# A Nanobody Against a Helix and a Strand Edge

One isoleucine offered a binder two kinds of grip: a greasy side chain to lean on and a stretch of backbone to hydrogen bond with. It lay on a strand, beside a helix, in the target, a YCII-related domain-containing protein from Chryseobacterium.

Target sequence: MLNMKTFICLLRTEPERLTQTQIEKLGSLWKMFISRMIQNNQLLEIDIFREPGAVIREDHRPFFGYYSDEYKTSVTGFIKISCENLEAAIALCNIMPTISAGGTIEVRELQEAKIF

Starting nanobody: QVQLVESGGGSVQAGGSLRLSCAASGNTDRLFIMGWFRQGPGKEREGVASIVTFTGTTYYTDSVKGRFTISQDNAKNTIYLQMNSLKPEDTAMYFCAGSYSFSVSLDKFQKRAYWGRGTQVTVSS

This is the structural model for those sequences.
């Protein structure tokens, strides 16, 4: 029996740079990709952020907005996937439409929380 | 705030058919997944069928597979449940549910979903 692991893929995007045609093409690519993940039992969860939210730092005062990286992209959602190992998760993420749209994906393996 | 409204419930003899509808209103954003749950007398609520609206991918619980068909009308933000070959054990309050997120965890889905008020389906012997 395969020992499947859970990975979270943080999707960083800059959607304001896309034309309407590019947005429609991305929708079609996502439809195909999601269908494939579901068929292969790889998709565990998708959540897209409703609004930018807030960033809280050491001074405990919230900044309302996304935390943007140096390329002006922000985490706008995530996908949890089931894969055998990190190499497989990276291979799956490399074909996600986020990459072709100029975004980035941060892939991290999840583990069971340990309460001290 | 999105609202889900079910219709199409009623009484029917065993072997009959019914078609349920669920319309989403109050928000123009498309729900990612929509589906049907049911709760029979003295039973816990259970999933019946669901559809991922963007892909058209469907899921069915084993007890209805081959008899029930979930479908959607993208233009109307509406889903349907065609129920054929109905049995007395299909008697239940049927609830429409939908979510802007996806999870294989039923518990997470139930906590995040928007729910309709339900429509009664009664199947007599």

Residues are numbered sequentially along each chain, not by an antibody scheme. Every structure and binding effect here is a computed estimate, and none was measured.

That isoleucine was the target's Ile46. The nanobody's CDR3 paired with the backbone of Leu44 and Ile46 and reached charged Glu45, Asp47 and Arg50. CDR2 faced the helix bearing Lys31, Ile34, Ser35 and Ile38, while CDR1 spanned helix and strand. Each design was built on the best so far, the incumbent, and compared with it. Below, substitutions are always the binder's, and the residues they touch are the target's.

## The helix face and the strand edge

The first design combined Phe32Met in CDR1 with Thr55Asn in CDR2. Phe32 had rested on Ile34 and Ile46, and Thr55 on Ile34. Predicted binding was stronger, and this became the incumbent. Met32 kept the Ile46 contact, Asn55 hydrogen bonded to Ser35, and the binder's Phe54 settled onto Ile34. An amide suits a serine hydroxyl, though the credit could belong to either substitution.

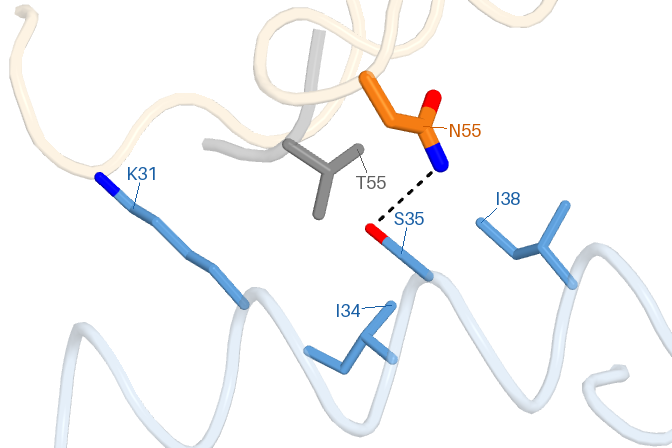
Thr55Asn near the target's Lys31, Ile34, Ser35 and Ile38, with the old side chain gray, the new one orange and target residues blue. Throughout, dashed lines are the polar contacts of just the one model drawn; a bond that most other predictions lack is treated as absent in the text.

Ser101Phe and Ser103Pro came next, in CDR3. Ser101 had hydrogen bonded to Asp47, while Ser103 only grazed Leu44 and Glu45. The pair was predicted to diminish binding sharply, and no reliable bound arrangement emerged. Both flank the binder's Phe102, where a bulky ring or a rigid proline could plausibly upset backbone pairing.

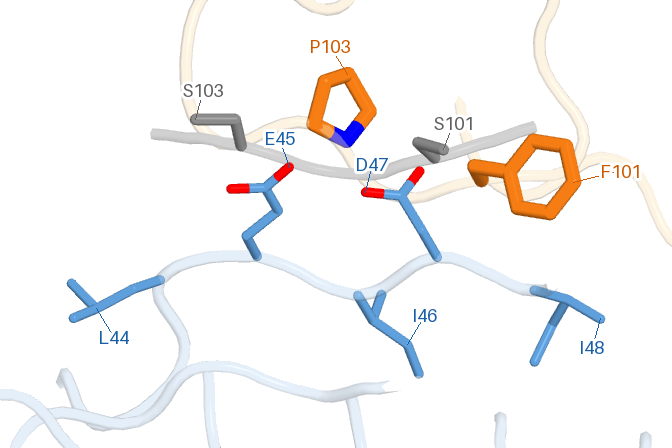
Ser101Phe and Ser103Pro beside the target's strand from Leu44 to Ile48.

Ser103Tyr enlarged the same lightly engaged serine, and Tyr114Phe removed the hydroxyl from a CDR3 residue that hydrogen bonded to Arg50. Predicted binding was essentially unchanged, so the incumbent stayed. Tyr103 lay against Glu45 and Asp47 and hydrogen bonded to the latter, but the Arg50 bond vanished, as did the salt bridge from the binder's Arg112 to Glu45. Gains and losses may have cancelled.

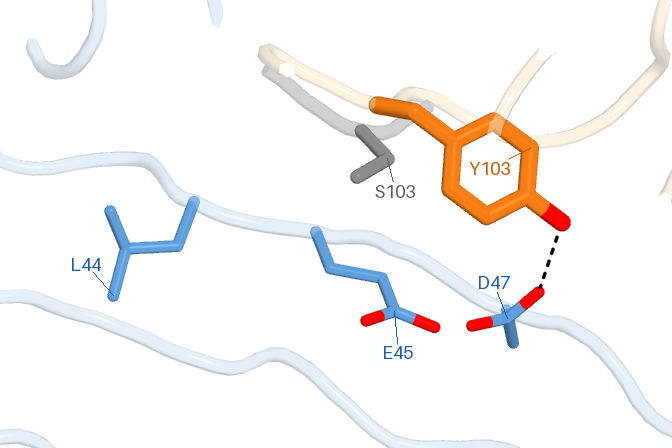
Ser103Tyr with the target's Leu44, Glu45 and Asp47.

In CDR2, Thr53Gly removed a side chain with no lasting target contact, and Asn55Thr reverted the residue bonded to Ser35. This design had weaker predicted binding. Thr55 touched Ser35 without the hydrogen bond, and Gly53 remained unengaged. Poorer polar pairing or a floppier loop could account for it.

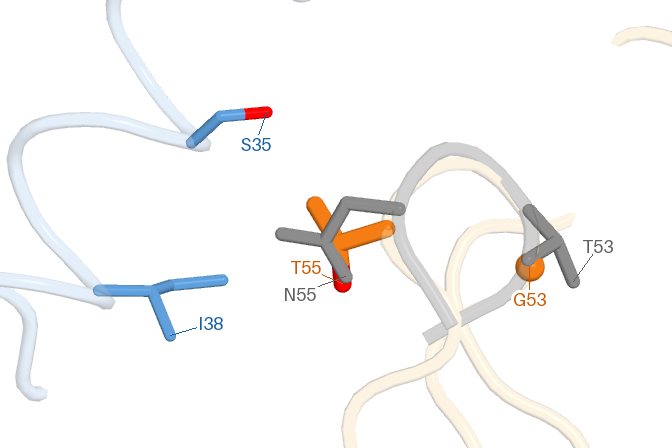
Asn55Thr and Thr53Gly near the target's Ser35 and Ile38.

Asn55Thr was then paired with Lys108Val in CDR3. Lys108 had formed a salt bridge with Glu45, though close to the like charge of Lys80. Together they were predicted to diminish binding. Thr55 again only rested on Ser35, and Val108 scarcely reached Glu45. Relief from the repulsion apparently did not repay the lost polar bonds.

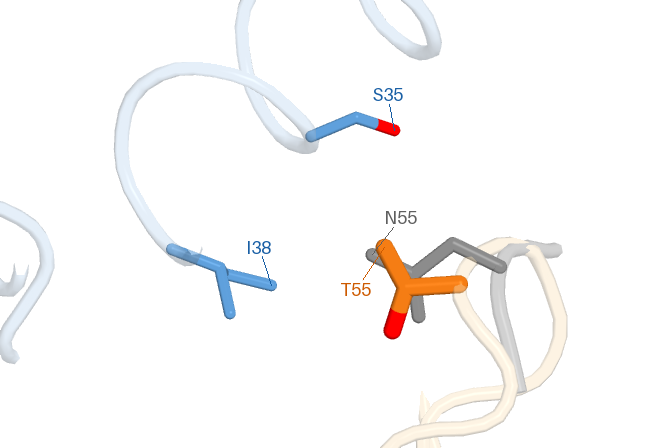
Asn55Thr with the target's Ser35 and Ile38.

Met32Phe restored the ring at the position touching Ile46, while Asn55Asp put a charge on Ser35's partner. Predicted binding was far weaker, with no trustworthy placement of the nanobody. The starting design had accommodated Phe32, so the aspartate or the combination was the likelier trouble.

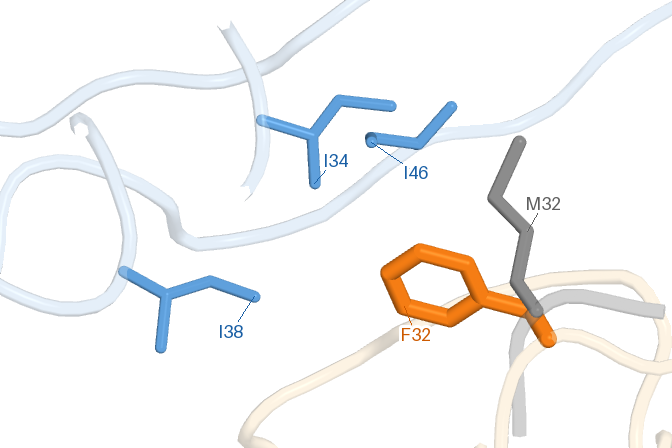
Met32Phe among the target's Ile34, Ile38 and Ile46.

## The hydrophobic patch and its rim

Phe54Leu and Phe102Leu exchanged rings for smaller, branched side chains. Phe54 had covered Lys31 and Ile34; Phe102 had lain against Leu43, Leu44 and Ile46 and bonded to the Ile46 backbone. The exchange was predicted to diminish binding. Leu54 kept its partners and Leu102 kept the backbone bond, but Leu102 packed against Leu43 alone, and the binder's Asn55 lost its bond to Ser35. Leucine probably covered too little of the patch.

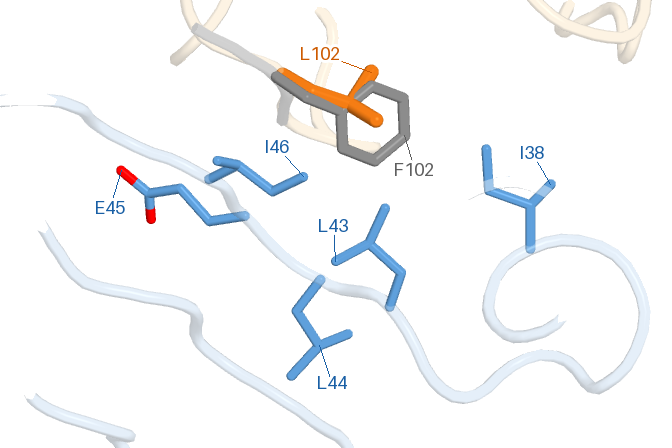
Phe102Leu beside the target's Ile38 and its stretch from Leu43 to Ile46.

Val52Ile lengthened a CDR2 side chain resting on Ile38, and Tyr114Ser shortened Arg50's partner. Predicted binding weakened. Ile52 still met Ile38, but Ser114 made no steady contact, and the binder's Thr57 and Phe102 slipped off Ile38 and Ile46, respectively. Serine was presumably too short, and the isoleucine may have nudged its neighbors.

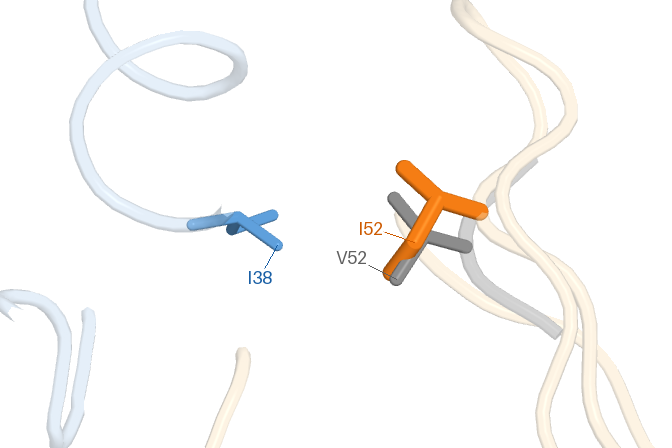
Val52Ile against the target's Ile38.

Ser101Pro replaced the serine bonded to Asp47, and Lys108Arg altered the residue bridging to Glu45. Much weaker binding was predicted, and the model could not settle on a complex. Arginine preserves the charge, so suspicion fell more on proline, which constrains the backbone just before the strand pairing.

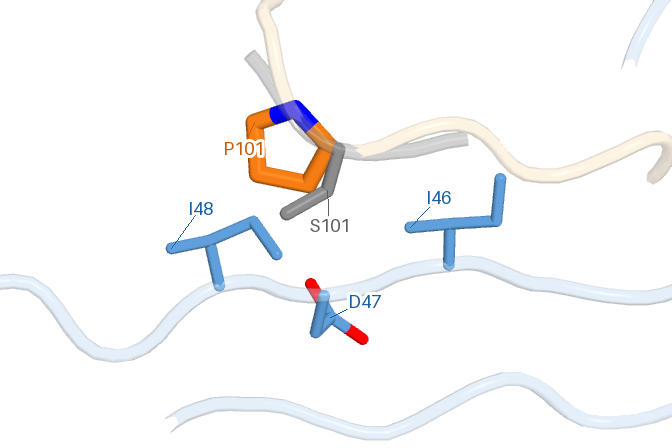
Ser101Pro near the target's Ile46, Asp47 and Ile48.

The next design put Met32Arg at the contact with Ile46 and Val52Tyr at the contact with Ile38. It was predicted to diminish binding severely and yielded no credible docking. A charge against one isoleucine and a large ring against the other could each have disrupted the fit.

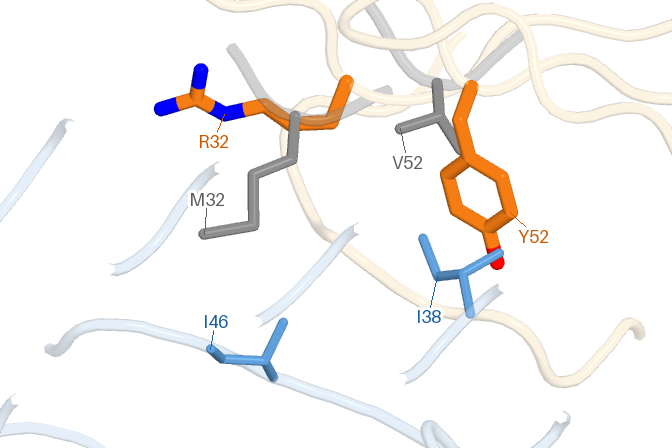
Met32Arg and Val52Tyr with the target's Ile38 and Ile46.

Asp29Glu extended a CDR1 residue that brushed Lys31, and Asn55Asp again changed Ser35's partner. Predicted binding was weaker. Glu29 found no steady partner, and the binder's Thr57 and Phe102 lost touch with Ile38 and Leu44, respectively. Asp55 still hydrogen bonded to Ser35, so that bond alone was not enough; a charge may be costlier to shield from water than a neutral amide.

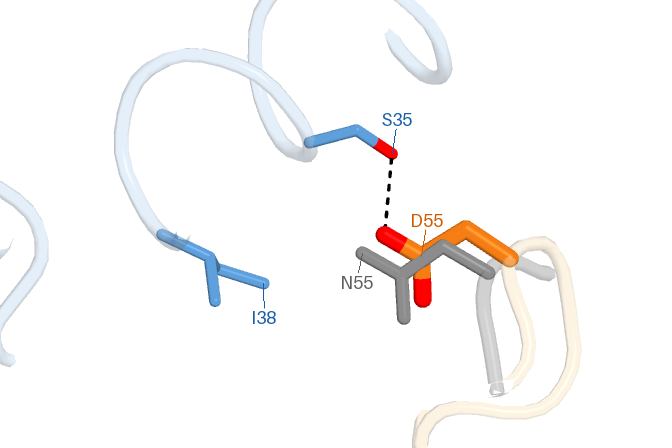
Asn55Asp beside the target's Ser35 and Ile38.

Met32Ala and Phe54Ala trimmed the side chains lying on Ile46 and on Lys31 and Ile34. The predicted loss of binding was large, and the nanobody's position became uncertain. Methyl groups probably left too much of the hydrophobic surface uncovered.

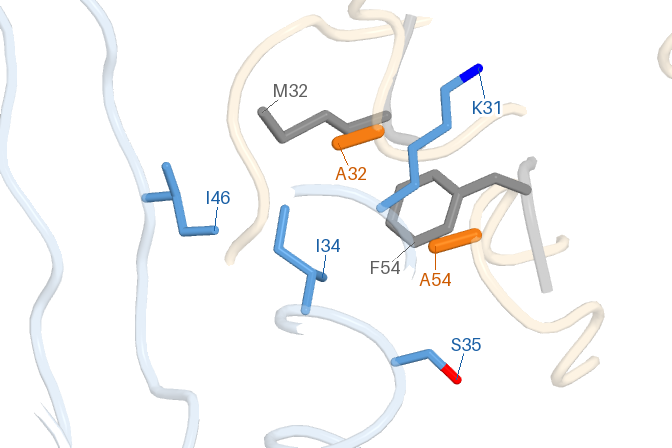
Phe54Ala and Met32Ala with the target's Lys31, Ile34, Ser35 and Ile46.

## CDR3 and the acidic side of the strand

Leu106Phe changed a CDR3 residue with no steady target contact, and Arg112Tyr removed salt bridges to Glu45 and Asp47. The design was predicted to boost binding and took over as incumbent. Neither new ring engaged the target steadily. The binder's Lys111 replaced Lys108 as Glu45's partner, the repulsion between Lys108 and the target's Lys80 disappeared, and Met32 gained Ile34, although Phe102 lost its packing against Ile46. The loop may have settled more favorably, but the contacts did not fully explain the gain.

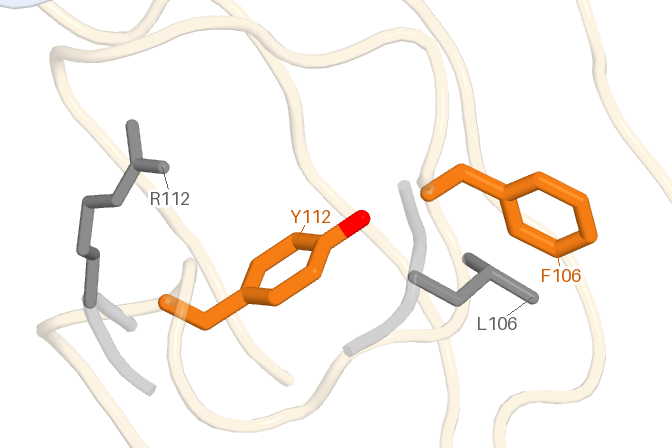
Arg112Tyr and Leu106Phe, with the old binder laid onto the new pose and no target residue close enough to draw.

Ile33Gln altered a CDR1 residue with no lasting hold on the target, while Ser101Gly gave up the hydrogen bond to Asp47. Predicted binding was stronger, and both were carried into the new incumbent. Gln33 stayed unengaged and Gly101 only skimmed Ile46, but Phe102 regained its packing there. Given the earlier results with phenylalanine and proline, position 101 may need smallness and flexibility more than a hydrogen bond, though Gln33 could also have contributed.

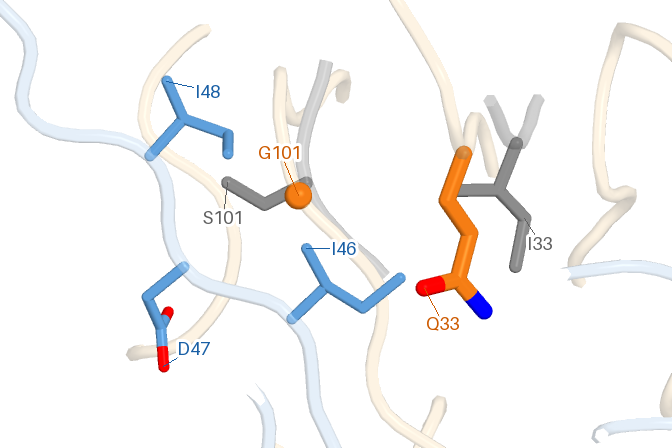
Ser101Gly and Ile33Gln with the target's Ile46, Asp47 and Ile48.

## The junction of helix and strand

Phe102Arg replaced a ring that now spanned Ile38, Leu43, Leu44 and Ile46, and Lys111Arg modified the salt bridge to Glu45. Predicted binding fell steeply, leaving no dependable model of the complex. Driving a charge into that nonpolar patch seemed a likelier cause than swapping one positive residue for another.

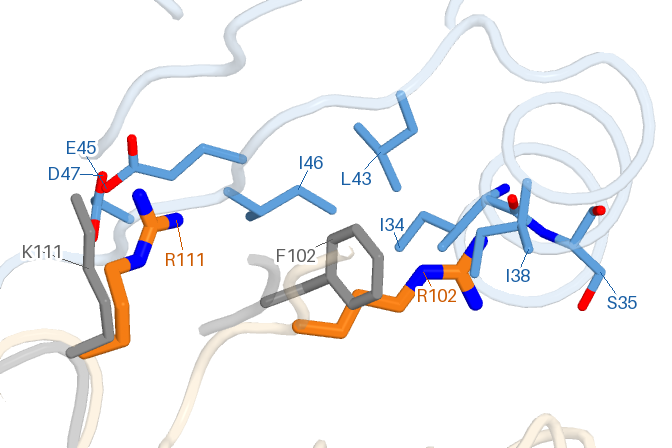
Phe102Arg and Lys111Arg, laid onto the earlier design's pose, near target residues including Ile38, Leu43, Glu45 and Ile46.

Phe102Met offered the same patch a flexible nonpolar chain, and Ser103Lys replaced the serine grazing Leu44 and Glu45. This pair was predicted to diminish binding greatly. Met102 kept the backbone bond and all its packing partners except Leu44, while Lys103 touched Glu45 without a salt bridge. Such modest contact changes did not explain so large a drop, although a preference for a flat ring would fit every replacement tried at 102.

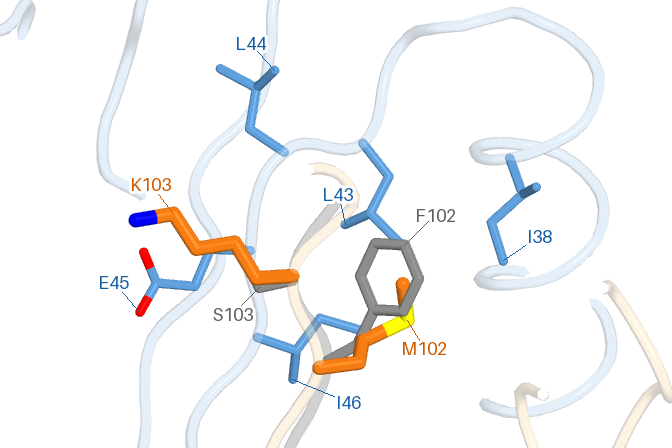
Phe102Met and Ser103Lys beside the target's Ile38 and its stretch from Leu43 to Ile46.

Phe54Gln made the residue covering Lys31 and Ile34 polar, and Tyr114Asp offered Arg50 an acid in place of its hydrogen bonding partner. Predicted binding came out weaker. Gln54 touched Lys31 and bonded to its backbone but left Ile34, and Asp114 formed no steady contact. The new bond apparently could not make up for lost packing, and aspartate was probably too short.

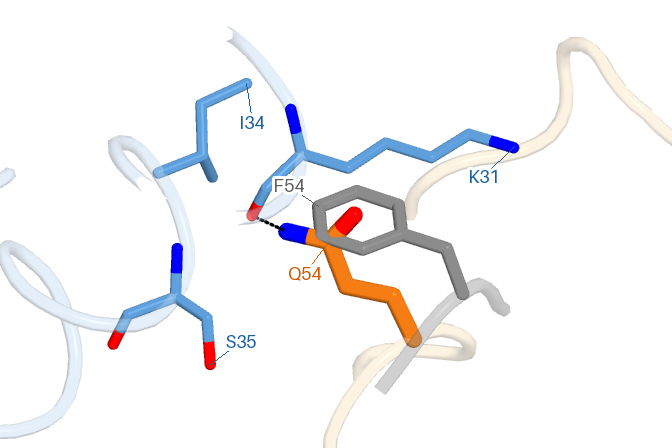
Phe54Gln with the target's Lys31, Ile34 and Ser35.

## What this target wants

The best design carried Phe32Met, Ile33Gln, Thr55Asn, Ser101Gly, Leu106Phe and Arg112Tyr. Its predicted binding was far stronger than the starting nanobody's, with moderate confidence in the modelled interface.

Final sequence: QVQLVESGGGSVQAGGSLRLSCAASGNTDRLMQMGWFRQGPGKEREGVASIVTFNGTTYYTDSVKGRFTISQDNAKNTIYLQMNSLKPEDTAMYFCAGSYGFSVSFDKFQKYAYWGRGTQVTVSS

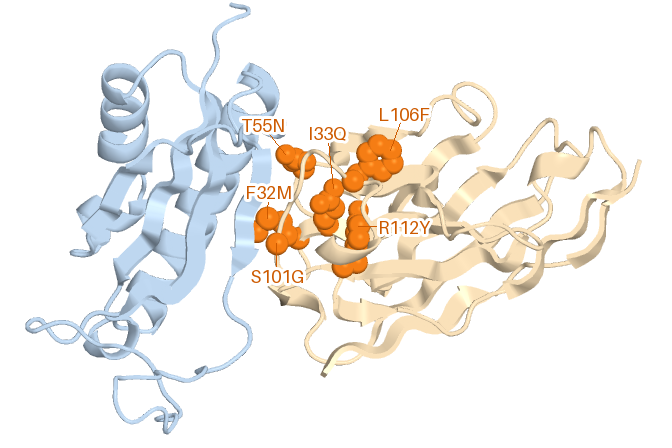
The final complex, with the target pale blue, the binder pale orange and side chains that differ from the start as orange spheres.

Because substitutions came in pairs, preferences at single positions remain inferences. The predictions favor a hydrophobic center: the binder's Phe102 across the target's Ile38, Leu43, Leu44 and Ile46, Met32 on Ile34 and Ile46, compact Val52 on Ile38, and aromatic Phe54 over Lys31 and Ile34. The backbones of Phe102 and Val104 should pair with Ile46 and Leu44, with a small, flexible residue at binder position 101.

Around the rim, they favor neutral Asn55 for the target's Ser35, a positive residue such as Lys111 for Glu45, and a large ring at 114, where tyrosine reached Arg50. Bonds to Asp47 appeared dispensable. They argue against charging or shrinking the central hydrophobic side chains, enlarging position 52, putting bulk at 101, or placing proline on either side of Phe102.